The target is the biopolymer transporter TonB from Flavobacterium.

Target sequence: MKNFLLLAVLFFSIQLGYGQEKTIHPNQNSLYSSAGIEVKPDFPGGIKEFHKYIAKNYITPREAKEIKGKIYVTFIVEIDGSLTDIKVLRDLGFGTSEEAIRVLKLSPKWIPGQQKGMQVRSLFTLPISINGF

Starting nanobody, numbered sequentially along the chain: QVQLQESGGGLVQPGGSLRLSCAASGGTFVILISSWVRQAPGEGREWVSSILDMDGRTFYADSVKGRFTIARDNVKNTLYLLMDSLKSDDTAVYYCAKEVYREESGTSDHWGQGTQVTVSS

Backbone model:
């Protein structure tokens, strides 16, 4: 009985090996552009919900109440939906960029992008409106 | 209406080089990201490289790092992909893609028609 069970385990293991020899997976440490992937990353409920999140949570600095314009930000949407490497590409000054970074750090988890059915890290760029809501 | 036109594809031997160009026209938009994306026969689209238009930072897929260079000429409004040390696995249609922003519609993607690159002996 013991030898029969050992032979069955070996037979089962050999059969599984044929089905897995050449699996191609995206490199999870690679960074993808949102333009080049099959499923783009997104805020839960879509970009309109992201704009509502910003409108509710962004506190215009006192020194910036007369400033109108857009801050352009970039960040990585990680596989777990967290935002990393948050950078401001165009700053309006007067604390506006620091507040944008603060609000993005508090963001709910994003839905990560996908490539070949796998979640990937992806670069995302978008504007944040200042005093134009 | 952004219009993108690729050129510079062709047949090349392994180890060879090509320069792809992408000319952009069709109005004023805020361009956020410019990219090269490729599609081999029977495969999905594969991101190759991007440049952030506002600050010039560049990004590459692992499969092309050290061999490909993305560049732009803002005077000619032209995006380039300089491809060196080409391999058979680089055979694909190469697309220029741009993510643009408009105030009332948000981001949108625009794609060129593609240019064929074939690497064979």
């Amino acid at each position: 009985m013991k030898n029969f069970l050992l032979l069955a385990v070996l037979f089962f293991s050999i059969q599984l090996g044929y089905g897995q020899e050449k699996t191609i997976h995206p490199n999870q440490n690679s960074l993808y552009s949102s333009a080049g992937i099959e499923v783009k990353p997104d805020f839960p409920g879509g970009i309109k919900e992201f704009h509502k999140y910003i409108a509710k949570n962004y506190i215009t600095p006192r020194e910036a109440k007369e400033i109108k314009g857009k801050i352009y930000v970039t960040f990585i949407v990680e596989i777990d939906g967290s935002l990393t490497d948050i950078k401001v590409l165009r700053d309006l000054g007067f604390g506006t960029s620091e507040e944008a970074i603060r609000v993005l750090k508090l963001s709910p988890k994003w839905i990560p992008g996908q490539q070949k059915g796998m979640q990937v890290r992806s670069l995302f760029t978008l504007p944040i409106s200042i005093n134009g809501f | 209406q952004v219009q993108l036109q690729e050129s510079g594809g062709g047949l090349v031997q392994p180890g060879g080089s090509l320069r792809l160009s992408c000319a952009a026209s069709g109005g004023t938009f805020v361009i956020l990201i410019s990219s090269w994306v490729r599609q081999a026969p029977g495969e999905g689209r594969e991101w190759v490289s991007s440049i952030l238009d506002m600050d010039g930072r560049t990004f590459y897929a692992d499969s092309v790092k050290g061999r490909f260079t993305i560049a732009r000429d803002n005077v000619k409004n032209t995006l380039y992909l300089l491809m060196d040390s080409l391999k058979s696995d680089d055979t694909a249609v190469y697309y220029c893609a741009k993510e643009v922003y408009r105030e009332e519609s948000g981001t949108s993607d625009h794609w060129g028609q593609g240019t064929q690159v074939t690497v064979s002996s």

All the structures and binding effects described here are computed predictions, not measurements.

## Design 1: E99K

Against the starting nanobody, our first reference, E99K is predicted to make a far poorer binder. Glu99, in the binder's CDR3, hydrogen bonds to Ser34 in a target loop. Lysine reverses the charge and cannot accept a hydrogen bond, either of which could matter. The variant cannot be placed reliably on the target, however, so its contacts are unknown.

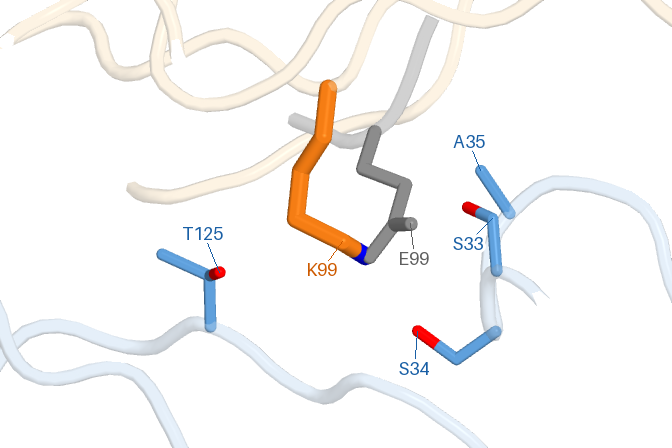
E99K, with the old side chain in gray, the new one in orange, and target Ser33, Ser34, Ala35 and Thr125 in blue. Throughout, dashed lines are the polar contacts of just the one model drawn; the discussion ignores those that don't recur across predictions.

## Design 2: E103D

With E103D, the nanobody is expected to bind about as well as before. Glu103 in CDR3 forms a salt bridge with target Lys70, which the shorter aspartate hardly reaches. Meanwhile, binder Tyr101 gains a hydrogen bond to that lysine, and binder Arg57 pairs with target Asp85. These may compensate, or the original bridge may be worth little. The reference keeps its glutamate.

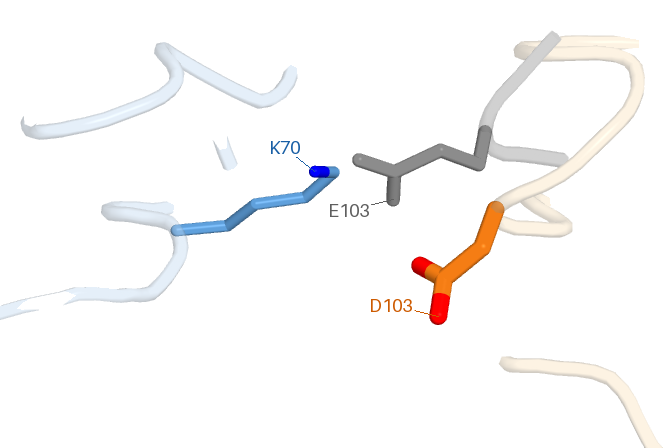
E103D beside target Lys70.

## Design 3: R57H

For the R57H variant, computed binding is on a par with the reference. Arg57 in CDR2 holds a positive charge close to another, on target Lys87. Histidine, which is mostly neutral, replaces that pairing with a hydrogen bond to the lysine. The chemistry looks more comfortable but brings no clear benefit, and the substitution is not kept.

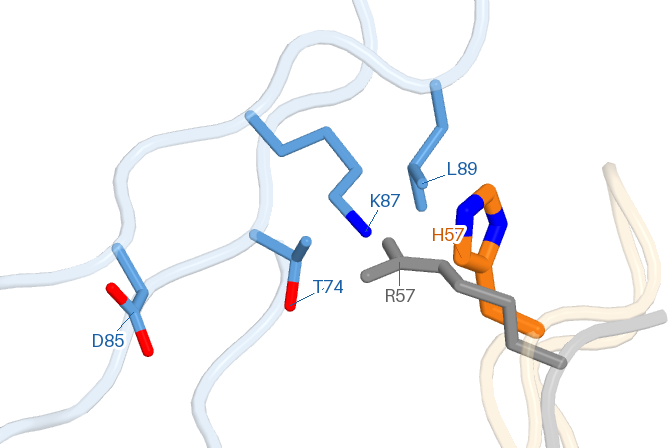
R57H with target Thr74, Asp85, Lys87 and Leu89.

## Design 4: D55E

Introduced into the binder, D55E lowers the predicted affinity. Asp55 in CDR2 only grazes Leu89 on a target strand, while the longer glutamate rests against it. Binder Arg57 also gains the salt bridge to target Asp85. Added contact need not help: pressing a charged side chain against a leucine may cost it some favorable hydration.

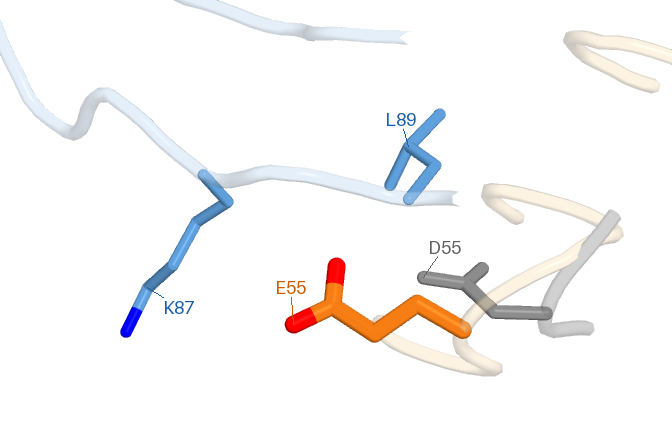
D55E near target Lys87 and Leu89.

## Design 5: L52F

Compared with the reference, L52F is predicted to leave the nanobody a poorer binder. Leu52 in CDR2 makes a hydrophobic contact with target Leu123. Phenylalanine keeps it and reaches target Thr74 too, while binder Met54, Arg57 and Tyr101 each gain an interaction. The contacts do not explain the loss, though a rigid ring may fit this spot less easily than leucine.

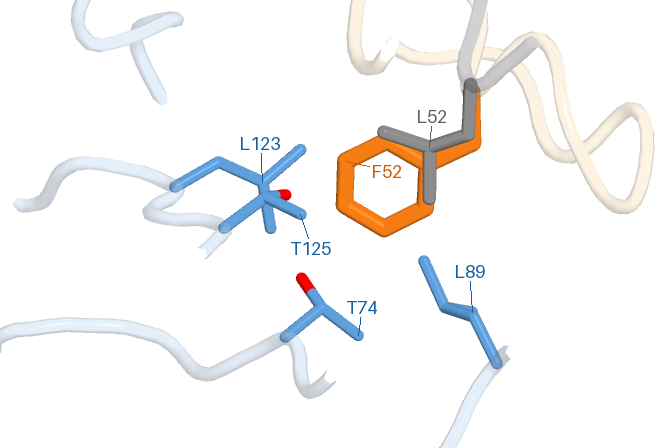
L52F among target Thr74, Leu89, Leu123 and Thr125.

## Design 6: T107L

As for T107L, modelled binding ends up about where it was. Thr107 in CDR3 has no lasting contact with the target, and leucine only brushes target Leu126 and Pro127. Binder Tyr101 picks up a hydrogen bond to target Lys70. The added hydrophobic surface is probably too little buried to matter, and the threonine stays.

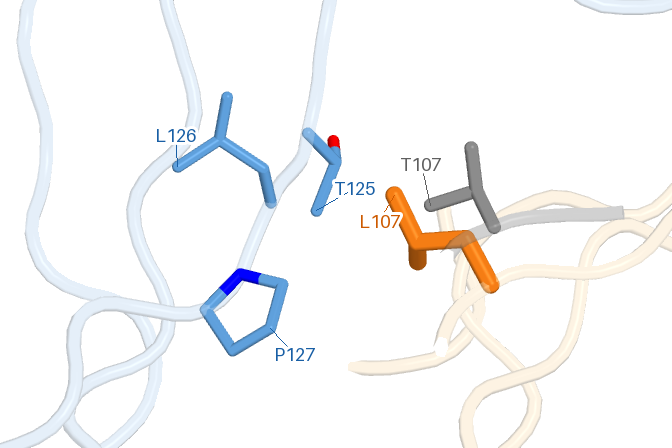
T107L alongside target Thr125, Leu126 and Pro127.

## Design 7: D55L

For D55L, the binding prediction is a loss relative to the reference. Leucine turns the CDR2 aspartate's glancing contact with target Leu89 into proper packing, and binder Arg57 again pairs with target Asp85. Two leucines should be compatible, so burying a charge cannot explain both this result and D55E. Since both replacements are larger than aspartate, the position may prefer a short side chain.

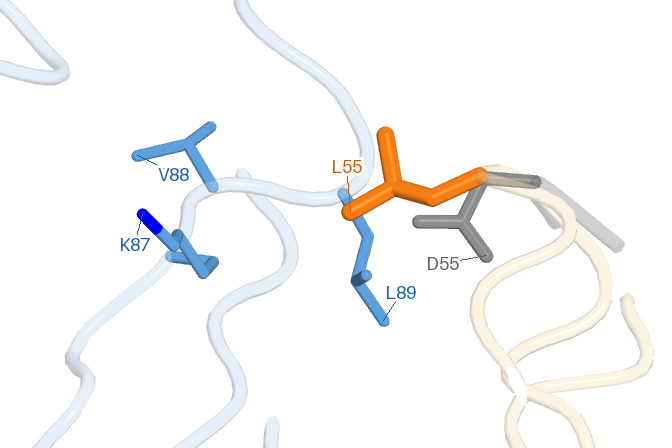
D55L with target Lys87, Val88 and Leu89.

## Design 8: I31V

Placed in the binder, I31V conserves the predicted affinity. Neither isoleucine nor valine at this CDR1 position makes a persistent target contact. Both are hydrophobic and beta-branched, so trimming one carbon probably does little to the loop. The reference is unchanged.

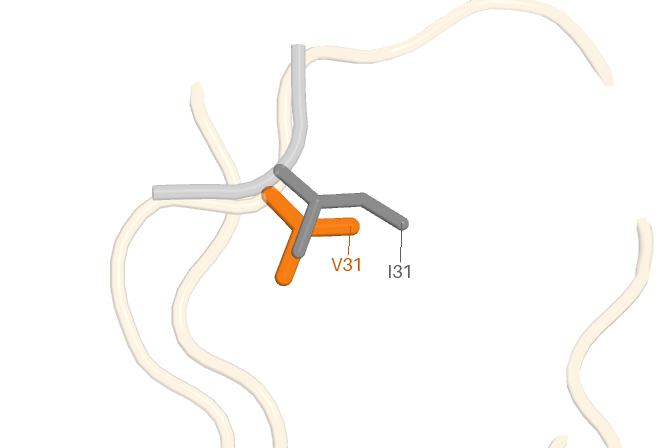
I31V, with no target residue close enough to be drawn.

## Design 9: L32N

Against the reference, L32N is predicted to leave binding essentially unchanged. Leu32 in CDR1 lies against target Tyr72 and Thr125, both of which the polar asparagine merely skims. Elsewhere, binder Val37 meets target Gly36, binder Met54 meets target Arg90, and binder Tyr101 shifts from target Lys70 to Ile47. Those adjustments may offset the lost packing. The leucine is retained.

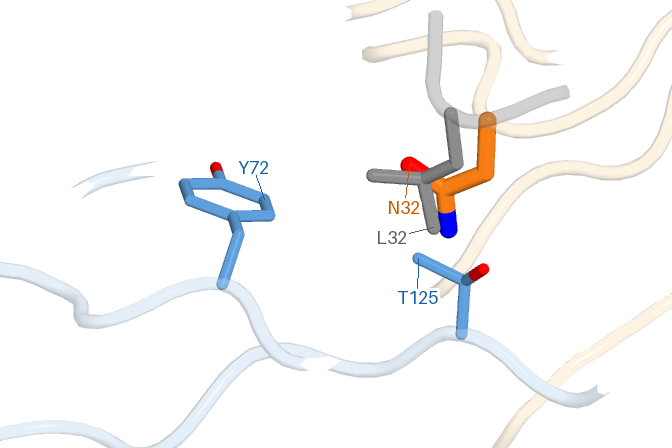
L32N beside target Tyr72 and Thr125.

## Design 10: L52N

With L52N, the nanobody is expected to bind worse. The CDR2 leucine's packing against target Leu123 gives way to faint contacts with target Thr74, Leu89, Leu123 and Thr125, although binder Arg57 gains its bridge to target Asp85. Taken with L52F, this suggests that the site wants both hydrophobic character and something like leucine's shape.

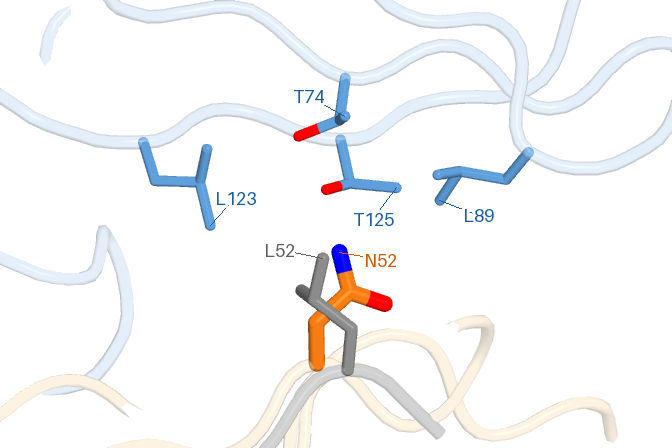
L52N among target Thr74, Leu89, Leu123 and Thr125.

## Design 11: F59V

Computed binding for the F59V variant comes out level with the reference. Phe59 in CDR2 spans target Leu31 and Leu123, whereas valine reaches only Leu31, so the ring's second contact seems dispensable. The bridge from binder Arg57 to target Asp85 returns, once more without an overall gain. The starting sequence is still the reference.

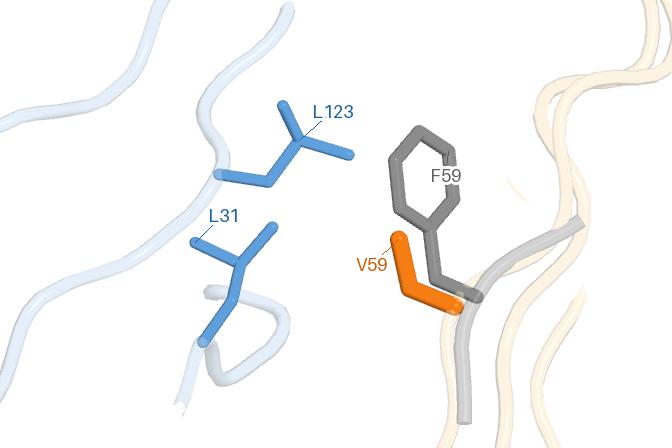
F59V with target Leu31 and Leu123.

## Design 12: V30D

Introduced into CDR1, V30D improves the predicted affinity. Valine sits against Tyr72 on a target strand, and aspartate hydrogen bonds to it instead. A carboxylate is a good partner for a tyrosine hydroxyl, which may account for the gain. Binder Met54 also adds packing against target Arg90. This design becomes the reference.

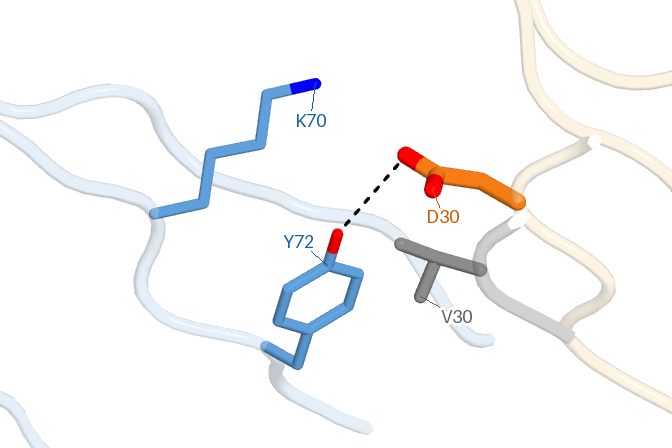
V30D near target Lys70 and Tyr72.

## Design 13: D53E

Against the V30D reference, D53E is predicted to make a better binder. Neither acid at this CDR2 position holds a contact with the target. Elsewhere, binder Thr107 settles against target Phe124, while binder Asp30 loses its hydrogen bond to target Tyr72. The contacts offer no clear explanation, and the effect may be indirect, through loop shape. D53E is carried forward with V30D.

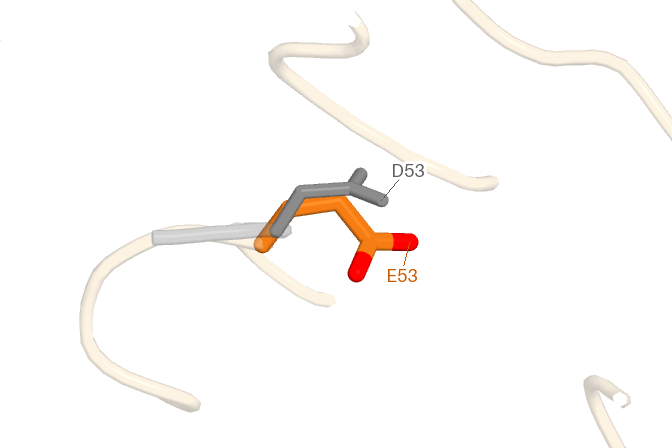
D53E, with no target residue near enough to show.

## Design 14: D109V

As for D109V, the nanobody is predicted to bind far worse. Asp109 in CDR3 does three jobs on one target loop: it touches Ala35, hydrogen bonds to the backbone of Gly36 and forms a salt bridge with Lys40. Valine manages only the first.

Binder Ile33 and Ser35 also lose their hold on target Ala35, and new contacts from binder Ser35, Trp47 and Arg57 do not make up the difference. The carboxylate appears to anchor this region, and it stays.

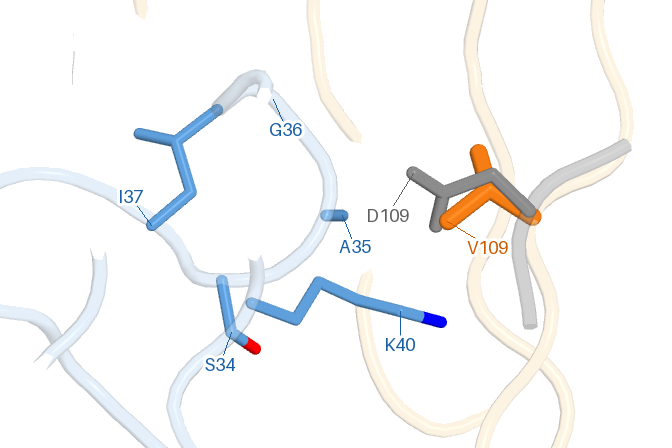
D109V against target Ser34, Ala35, Gly36, Ile37 and Lys40.

## Design 15: I33Q

For the I33Q variant, computed binding shows a gain over the reference. Ile33 in CDR1 offers only packing, against target Ala35 and Thr125. Glutamine keeps the alanine contact and hydrogen bonds to target Ser33, Ser34 and the backbone of Leu123. Its amide can both donate and accept, which probably suits the polar groups where this target loop meets a strand. I33Q joins V30D/D53E in the reference.

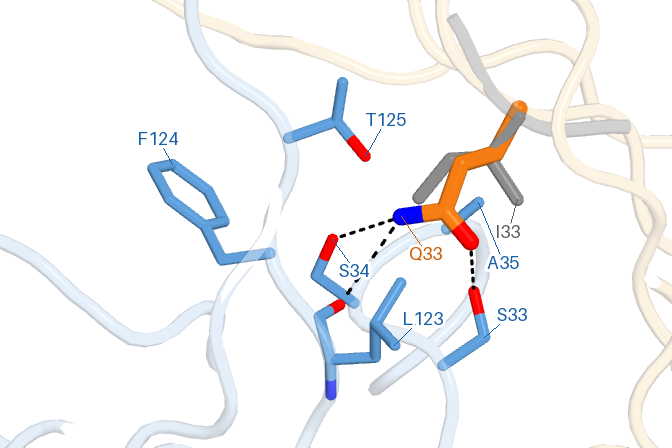
I33Q with target Ser33, Ser34, Ala35, Leu123 and Thr125.

## Design 16: E99L

Introduced into this reference, E99L compromises the predicted affinity. Here Glu99 in CDR3 hydrogen bonds to target Ser34, lies against target Ser34 and Ala35, and forms a salt bridge with target Lys40. Leucine contacts the alanine and lysine but can make neither polar interaction, and binder Gln33 rearranges its hydrogen bonds. Together with E99K, this points to a need for the acid, which is retained.

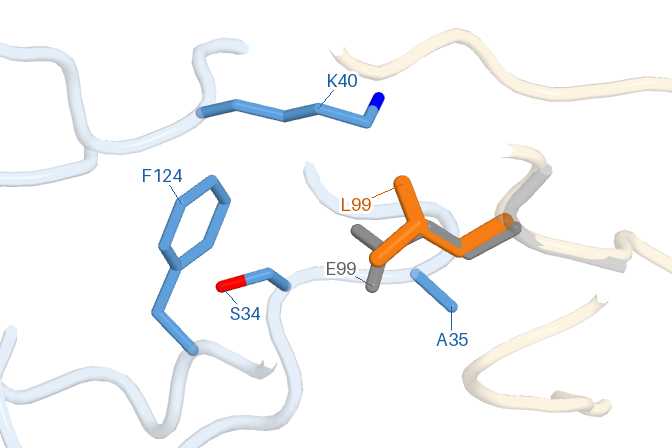
E99L near target Ser34, Ala35, Lys40 and Phe124.

## Design 17: R57T

Against the reference, R57T is predicted to leave binding much the same. In this background, Arg57 in CDR2 hydrogen bonds to target Thr74 while still sitting near the positive target Lys87. Threonine makes no stable target contact, and binder Phe59 gains one with target Ser33. Losing a hydrogen bond and relieving a repulsion may roughly cancel, so the reference stands.

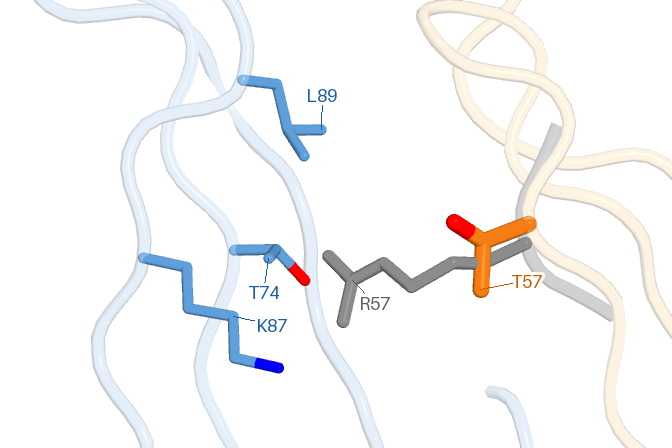
R57T with target Thr74, Lys87 and Leu89.

## What this target wants

The best design of the series is V30D/D53E/I33Q. It is predicted to bind far better than the start, and its interface is modelled with confidence.

Final sequence: QVQLQESGGGLVQPGGSLRLSCAASGGTFDILQSSWVRQAPGEGREWVSSILEMDGRTFYADSVKGRFTIARDNVKNTLYLLMDSLKSDDTAVYYCAKEVYREESGTSDHWGQGTQVTVSS

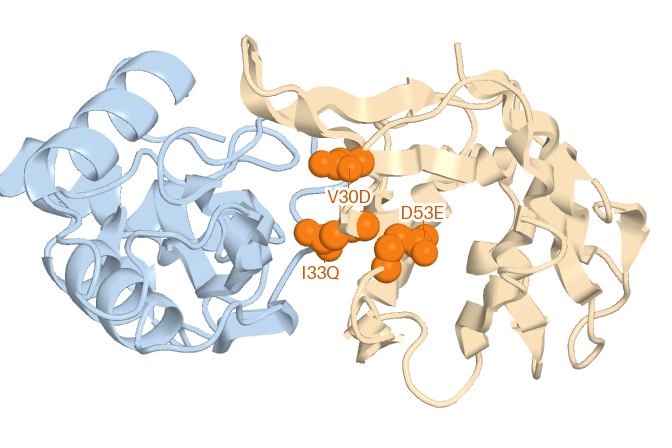
The final complex, with the target in pale blue, the binder in pale orange and the side chains that differ from the start as orange spheres.

Above all, the predictions favor polar partners for the target loop from Ser33 to Lys40. Binder Glu99 and Asp109 supply acids that pair with the lysine and hydrogen bond to the loop, while binder Gln33 links its serines to a neighboring strand. Along the target strands, the preferences are a medium-sized aliphatic residue at binder position 52, against target Leu123, and aspartate over valine at binder position 30, near target Tyr72. Glutamate is favored at binder position 53 despite making no steady contact.

The predictions argue against removing the acid at binder position 99 or 109, putting an aromatic or polar residue at 52, or enlarging Asp55. Binder positions 31, 32, 57, 59, 103 and 107 tolerate the substitutions tried. Extra contacts alone are a poor guide, since several designs add them and still lose predicted affinity.